The target is a YdhG-like domain-containing protein from Bacteroidota, and the sequence shown may be just one domain of it.

Target: MAELKTKPENVDIKAFIDALPDEQRDDCNYLLKTMQKITGEKPEFWTGGMIGFGRYTYQGKTCSGEWFPLGFSPRKNYLSIYLLGYIDESDPLLTNLGKFKAGKGCLNIKRLSDIDKPVLEQIIKNNNKK

Starting minibinder: SDREEVLKYSISEIQAMEDIDLLKSLRRKIDRVLDEPGLDRGEINMWTALRGIVIDRIDKLEQ

Here is the predicted structure of the unmutated complex.
């Protein structure tokens, strides 16, 4: 089995966020505070530019490892919010969330101003119960 | 398999890759993996994150 490892790294998260463009910096600071508050987990930087909250181990058909049940990453043109498992697009909270695109296990958002923050926080709280 | 062909590359190698056609091929392979039935929650999360890393690299190159 070829090795693909995303793992926690010793990266200064504040420095990483401070280096982002202004709009992403503000949005990422909000996500950092909000996700930490809701989960009670210390943020960790993961290989590939992702900030995760918590850890779990998984054992799948082709690979096993550690991952995070909640996180986000600033990408070139959008922010990804990573949730546990598949996104359930039938969830009424998603109808009220605002402008986003769903991936298999993430919500992709241009800016947080495009979404209803209280709705996002409830989505995160519900994810925390999985 | 699509899984094996993607997993030839480390995350660092993907983030340094300059071949956009190869990156787009990797994205298609990841999409096929994610469409497979019976993936564990962690597999879904890992492959989704990897897809994001590939797309981010494509976007940076196409800028």
């Amino acid at each position: 089995m070829a090795e693909l490892k995303t793992k926690p790294e010793n990266v200064d998260i504040k420095a990483f966020i401070d280096a982002l463009p202004d709009e992403q910096r503000d949005d990422c600071n909000y996500l950092l505070k909000t996700m930490q508050k809701i989960t009670g987990e210390k943020p960790e930087f993961w290989t590939g530019g992702m900030i995760g909250f918590g850890r779990y181990t998984y054992q799948g058909k082709t690979c096993s490892g550690e991952w995070f049940p909640l996180g986000f990453s600033p990408r070139k043109n959008y922010l990804s919010i990573y949730l546990l498992g598949y996104i359930d697009e039938s969830d009424p909270l998603l109808t009220n969330l605002g402008k986003f695109k769903a991936g298999k296990g993430c919500l992709n958002i241009k800016r947080l101003s495009d979404i209803d923050k209280p709705v996002l926080e409830q989505i995160i709280k519900n994810n925390n119960k999985k | 398999s699509d899984r094996e062909e993607v997993l030839k590359y480390s995350i660092s190698e993907i983030q340094a890759m300059e071949d956009i056609d190869l990156l787009k091929s990797l994205r298609r392979k990841i999409d096929r993996v994610l469409d497979e039935p019976g993936l564990d929650r962690g597999e879904i999360n890992m492959w989704t994150a990897l897809r994001g890393i590939v797309i981010d690299r494509i976007d940076k190159l196409e800028q």

The site combines target strands, bearing Leu4, Tyr56, Tyr58, Trp67 and Tyr82, with loops bearing Gly48, Lys61, Lys76 and Lys104. The binder meets it mainly through its fourth helix. All structures and binding effects here are computed, not measured. Each mutant is compared with the parent sequence, meaning the best design so far.

## Mutant 1: R3M/G42D

Is binding better after R3M/G42D, or not?

Prediction: Not better; about the same. In the binder's first helix, Arg3 touches target Thr62 but sits near the like-charged Lys61, whereas methionine finds no lasting partner. In the fourth helix, Asp42 rests against target Tyr58, which glycine only grazes. The swaps may be minor or may cancel out.

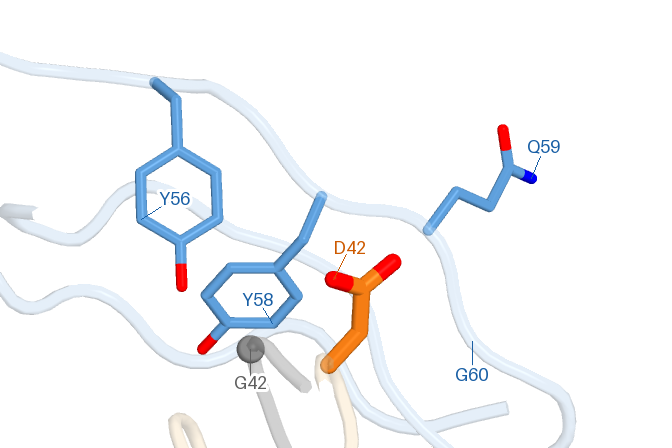
G42D near target Tyr56 and Tyr58, with the old side chain gray, the new one orange and target residues blue. Here and below, any dashes link polar atoms that lie close in one sampled model; the text follows the consensus of the predictions, so the two can differ.

## Mutant 2: N45I

Where does N45I stand relative to the parent sequence?

Prediction: About level. Binder Asn45, in the fourth helix, hydrogen-bonds to target Tyr56 and the backbone of Leu83 and Gly85. Isoleucine gives up those bonds and, in a shifted pose, lies against target Tyr56, Tyr58, Trp67 and Leu84. Nonpolar contact may make up for the lost bonds.

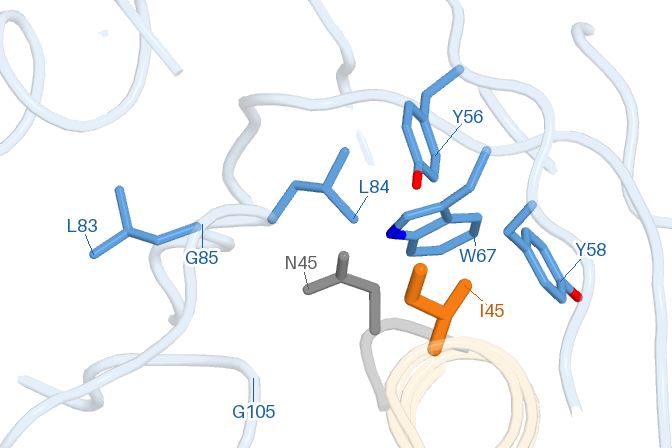
N45I among target Tyr56, Tyr58, Trp67 and Leu84.

## Mutant 3: N45V

Is N45V a gain or a loss for binding?

Prediction: Seemingly a loss. Valine keeps asparagine's contacts with target Trp67 and Leu84, but neither forms its hydrogen bonds nor reaches the tyrosines as isoleucine does.

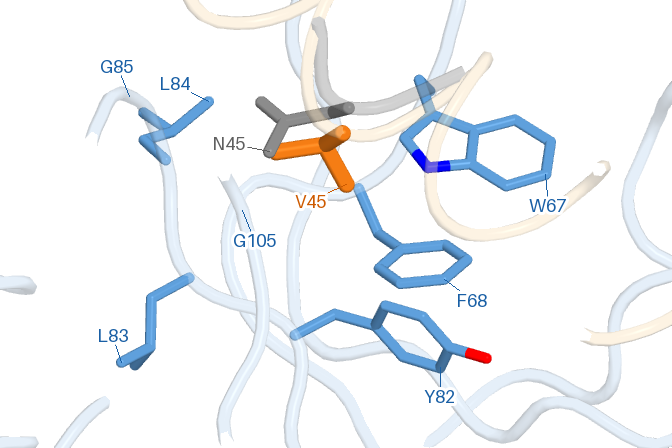
N45V beside target Trp67 and Leu84.

## Mutant 4: D40L/T48I

Does D40L/T48I make the binder stick better?

Prediction: No, it weakens binding. Binder Asp40, in a loop, only brushes the target, and leucine makes no stable contact. In the fourth helix, Thr48 touches target Tyr82, Gly105 and Cys106 and hydrogen-bonds to the Gly105 backbone. Isoleucine loses that bond and the Cys106 contact, and the pose moves. Either swap could be responsible.

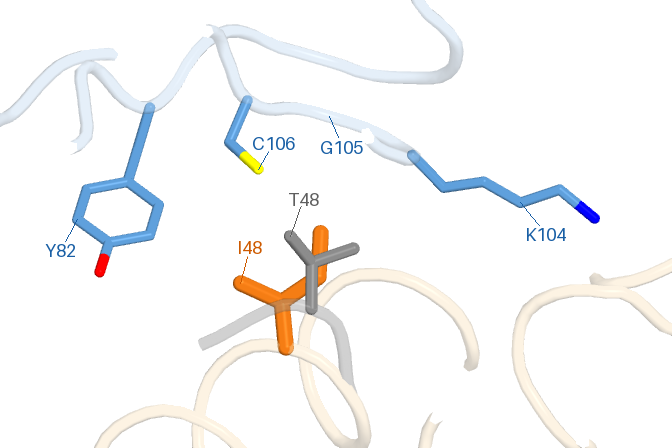
T48I beside target Tyr82, Gly105 and Cys106.

## Mutant 5: I44E/D59N

Is binding better after I44E/D59N?

Prediction: No, it is far worse. Binder Ile44 lies against target Gly85 and Tyr86, while glutamate merely grazes Lys104. Further along the same helix, Asn59 loses aspartate's contact with target Lys76. Both nonpolar packing and a negative charge beside a lysine disappear, so the cause cannot be narrowed down.

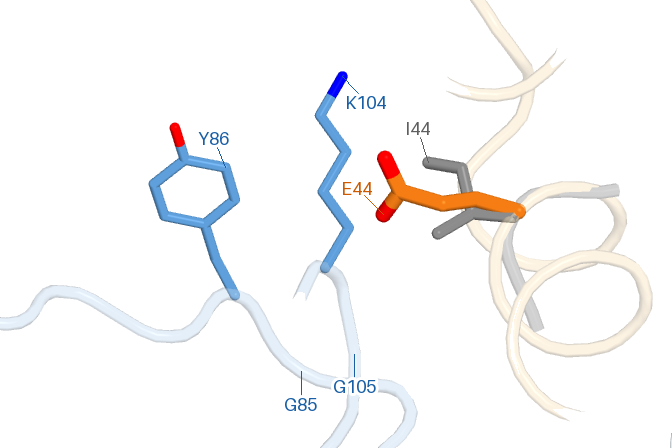
I44E near target Gly85, Tyr86 and Lys104.

## Mutant 6: R41G/D59A

Where does R41G/D59A stand against the parent sequence?

Prediction: Far behind. Binder Arg41, early in the fourth helix, rests on target Leu84 and Gly85; glycine leaves only a backbone hydrogen bond to Gly85 and may loosen the helix. Ala59 loses touch with target Lys76. Both mutants lacking Asp59 fare badly, which hints at its value, though each carries another swap.

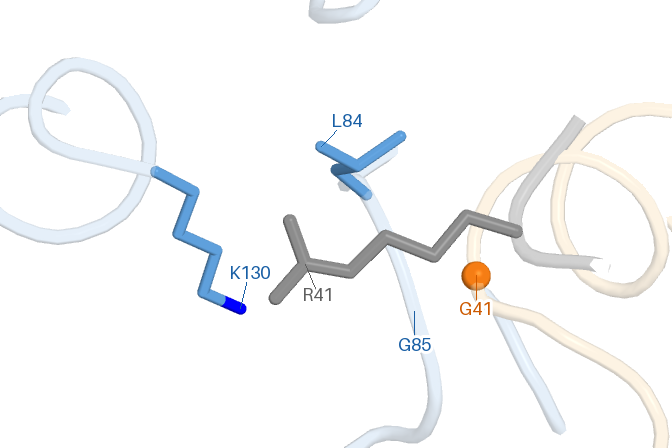
R41G beside target Leu84 and Gly85.

## Mutant 7: T48Q

Is T48Q a gain or a loss?

Prediction: Seemingly a loss. Glutamine hydrogen-bonds to the backbone of target Lys104 instead of Gly105, keeping contact with Cys106 but leaving Tyr82. A longer polar side chain apparently cannot reproduce threonine's fit.

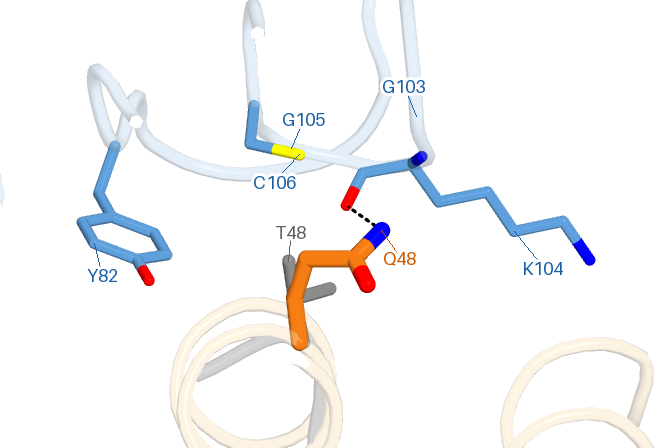
T48Q among target Tyr82, Lys104, Gly105 and Cys106.

## Mutant 8: T48G

Does T48G tighten the binder's grip?

Prediction: No, it loosens it. Glycine gives up threonine's packing and hydrogen bond and scarcely reaches target Lys104. Taken together, the swaps here suggest that the spot suits a compact side chain able to touch target Tyr82 and bond to Gly105.

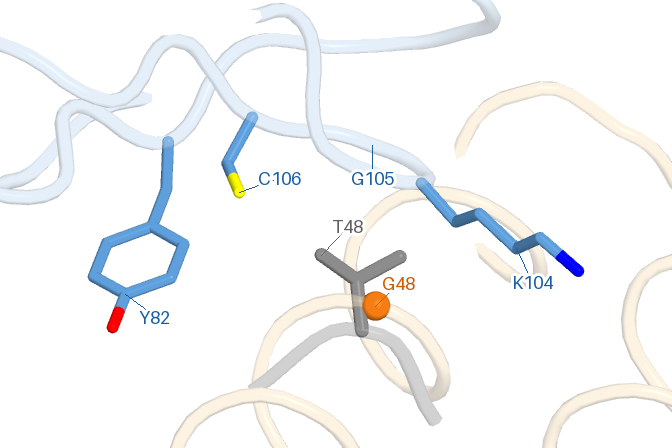
T48G near target Tyr82, Lys104 and Gly105.

## Mutant 9: N45A

Is binding better after N45A, or not?

Prediction: Not better; roughly unchanged. Alanine retains only the contact with target Trp67, so asparagine's hydrogen bonds seem dispensable. The contacts do not explain why alanine is tolerated where valine is not.

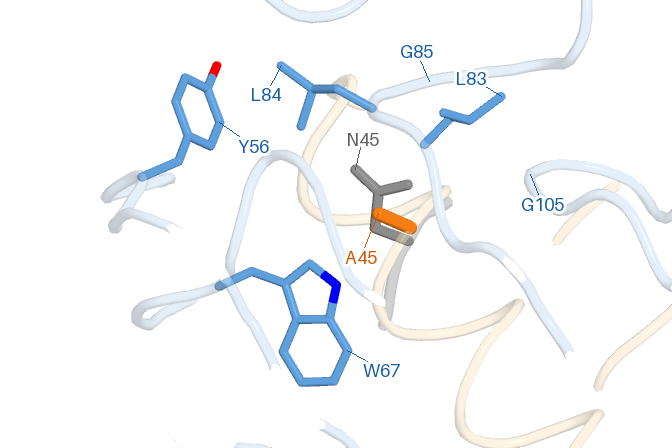
N45A near target Tyr56 and Trp67.

## Mutant 10: D56Y

Where does D56Y stand relative to the parent sequence?

Prediction: Ahead. Binder Asp56, late in the fourth helix, touches target Arg75 and hydrogen-bonds to the Lys76 backbone. Tyrosine instead lies against target Phe16, Gly48 and Gly49. Glycines leave the backbone exposed, which plausibly suits a flat ring. The pose shifts, adding hydrogen bonds from the binder's backbone to target Lys61 and Lys104. D56Y joins the parent sequence.

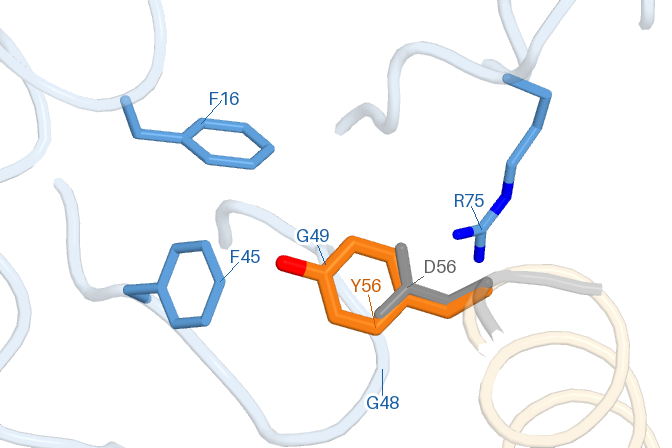
D56Y near target Phe16, Gly48, Gly49 and Arg75, with the old binder laid onto the new pose.

## Mutant 11: A49S

Is A49S a gain or a loss?

Prediction: Seemingly neither; a wash. Binder Ala49, midway along the fourth helix, sits on target Trp67. Serine keeps that contact and adds Thr6, suggesting that either small side chain fits. Alanine stays.

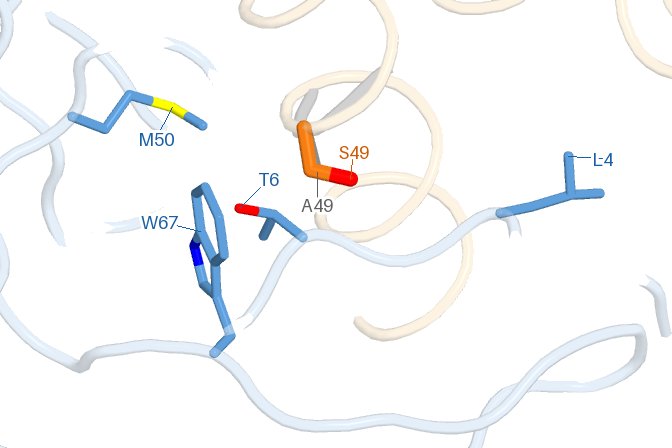
A49S beside target Thr6 and Trp67.

## Mutant 12: Y56L

Does Y56L make the binder stick better?

Prediction: No, it makes binding much worse. Leucine touches target Gly48 and Arg75 but loses the ring's contacts with Phe16 and Gly49. The pose shifts, and the backbone bonds gained with tyrosine vanish. Being hydrophobic is apparently not enough here.

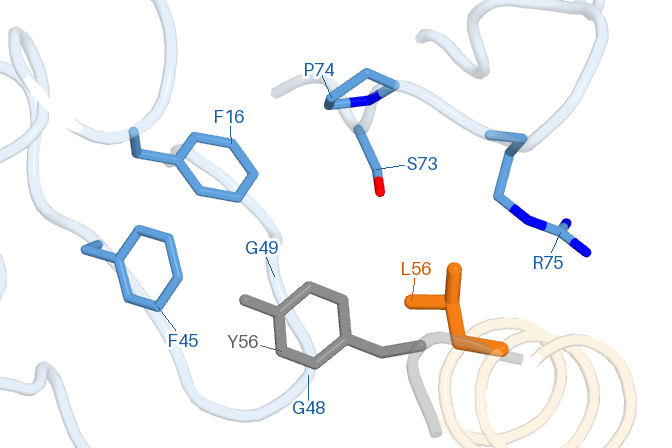
Y56L near target Phe16, Gly48, Gly49 and Arg75.

## Mutant 13: N45S/Y56D

Is binding better after N45S/Y56D?

Prediction: No, it is worse. Binder Ser45 keeps target Trp67 and bonds to the Leu83 backbone, but loses target Tyr56 and Tyr58. Binder Asp56 returns to target Arg75 and Lys76 as the pose moves. Undoing D56Y could account for the decline, though serine's share is unknown.

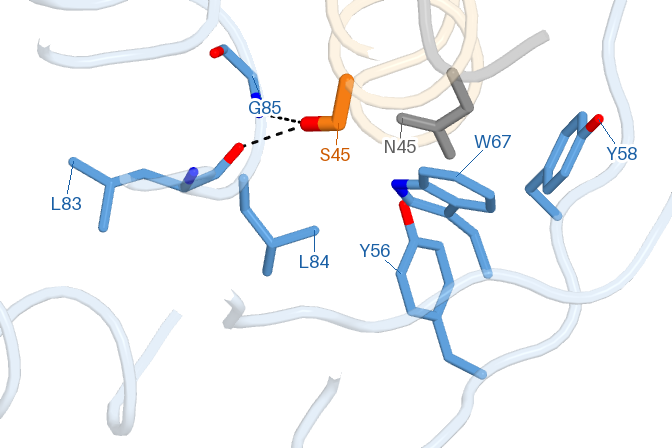
N45S near target Tyr56, Tyr58, Trp67 and Leu83.

## Mutant 14: L7A/G52Y

Where does L7A/G52Y stand against the parent sequence?

Prediction: Far behind. No reliable pose emerges, so the new contacts cannot be read. In the parent sequence, Leu7 in the first helix only skims target Ala2, while Gly52 in the fourth bonds through its backbone to target Arg75. Tyrosine may crowd that close approach, but L7A could also contribute.

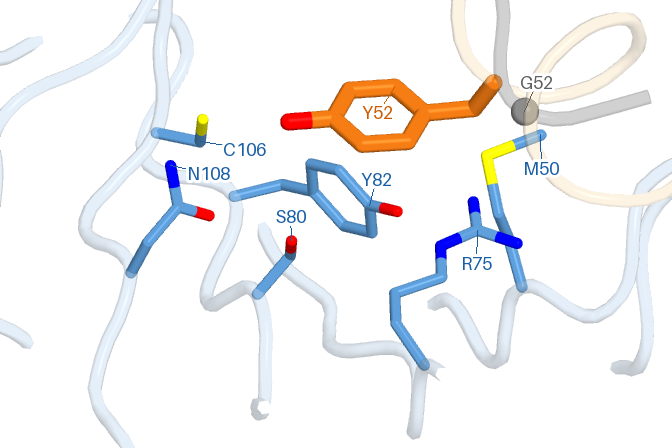
G52Y near target Met50, Arg75 and Tyr82.

## Mutant 15: G42A/N45I

Is G42A/N45I a gain or a loss?

Prediction: Seemingly a gain. Binder Ala42 settles against target Tyr58 and Gln59, where glycine has only glancing contact, and alanine generally steadies a helix. Ile45 trades a hydrogen bond to target Tyr56 for packing against it, keeping Tyr58 and Trp67. N45I alone is neutral in the earlier parent sequence and G42A is untested alone, so the credit belongs to the pair. Both are carried forward.

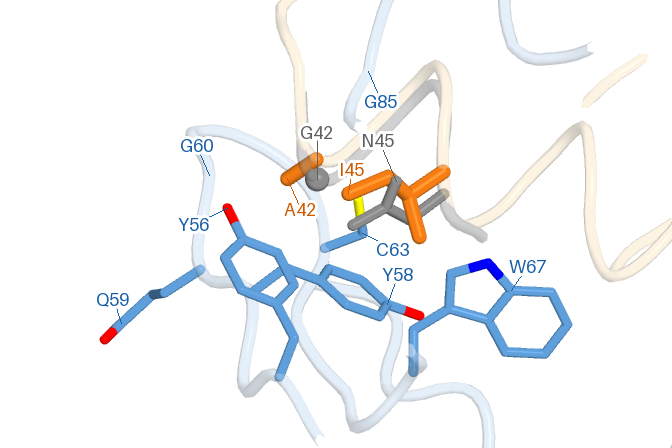
G42A/N45I beside target Tyr56, Tyr58, Gln59 and Trp67.

## Mutant 16: Y56V

Does Y56V improve the hold on the target?

Prediction: No, it weakens it greatly. Binder Tyr56 now covers target Gly48 and Gly49, while valine reaches only Gly48. The bond from binder Gly52 to target Arg75 also goes. Like leucine, valine seems a poor substitute for a broad ring.

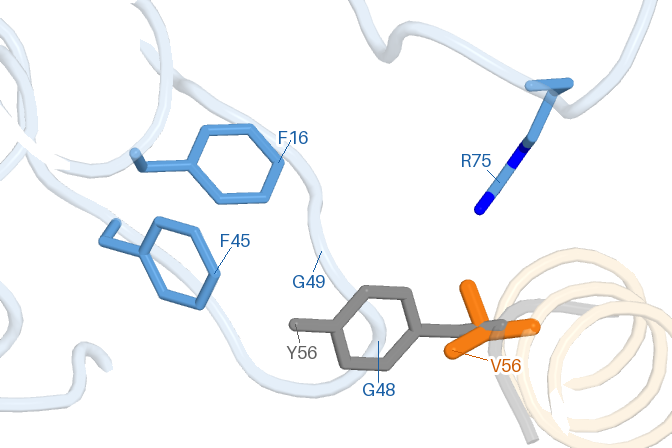
Y56V near target Gly48, Gly49 and Arg75.

## Mutant 17: M46F

Is binding better after M46F, or not?

Prediction: Better, yes. Binder Met46, in the fourth helix, touches target Ala2, Leu4, Tyr58 and Cys63. Phenylalanine keeps these and adds Glu3, while binder Thr48 picks up target Trp67. A larger, stiffer side chain probably fills this mostly nonpolar patch more fully. The swap is kept.

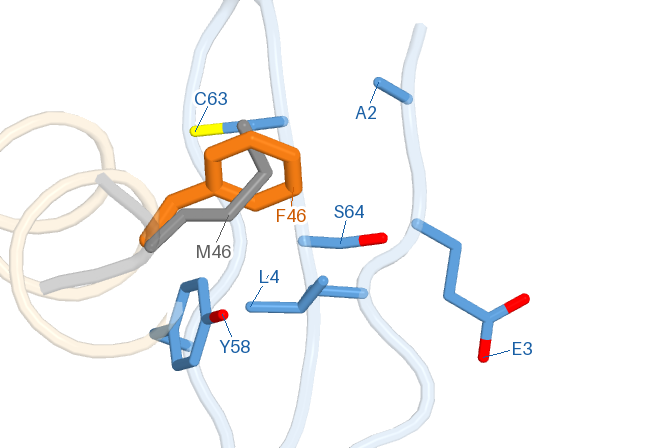
M46F among target Ala2, Glu3, Leu4, Tyr58 and Cys63.

## What the target wants

The best design carries G42A/N45I/M46F/D56Y. It is predicted to bind far better than the start, and its interface is modelled with confidence.

Final sequence: SDREEVLKYSISEIQAMEDIDLLKSLRRKIDRVLDEPGLDRAEIIFWTALRGIVIYRIDKLEQ

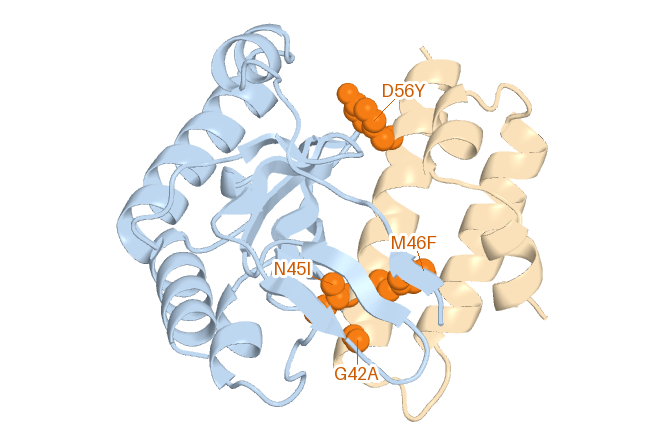
The final complex, with the target pale blue, the binder pale orange and side chains that differ from the start as orange spheres.

The predictions favor aromatic rings at two places on the binder's fourth helix: tyrosine at 56, over target Gly48 and Gly49, and phenylalanine at 46, against target Leu4, Tyr58 and Cys63. They also favor Ala42 paired with Ile45 on the target's Tyr56, Tyr58 and Trp67 patch, threonine at 48 beside target Tyr82 and Gly105, and a small residue at 49 against target Trp67.

They disfavor leucine, valine or aspartate at binder position 56, valine at 45, and glutamine or glycine at 48. Keeping binder Arg41, Ile44, Gly52 and Asp59 also looks prudent, although that evidence comes only from double swaps.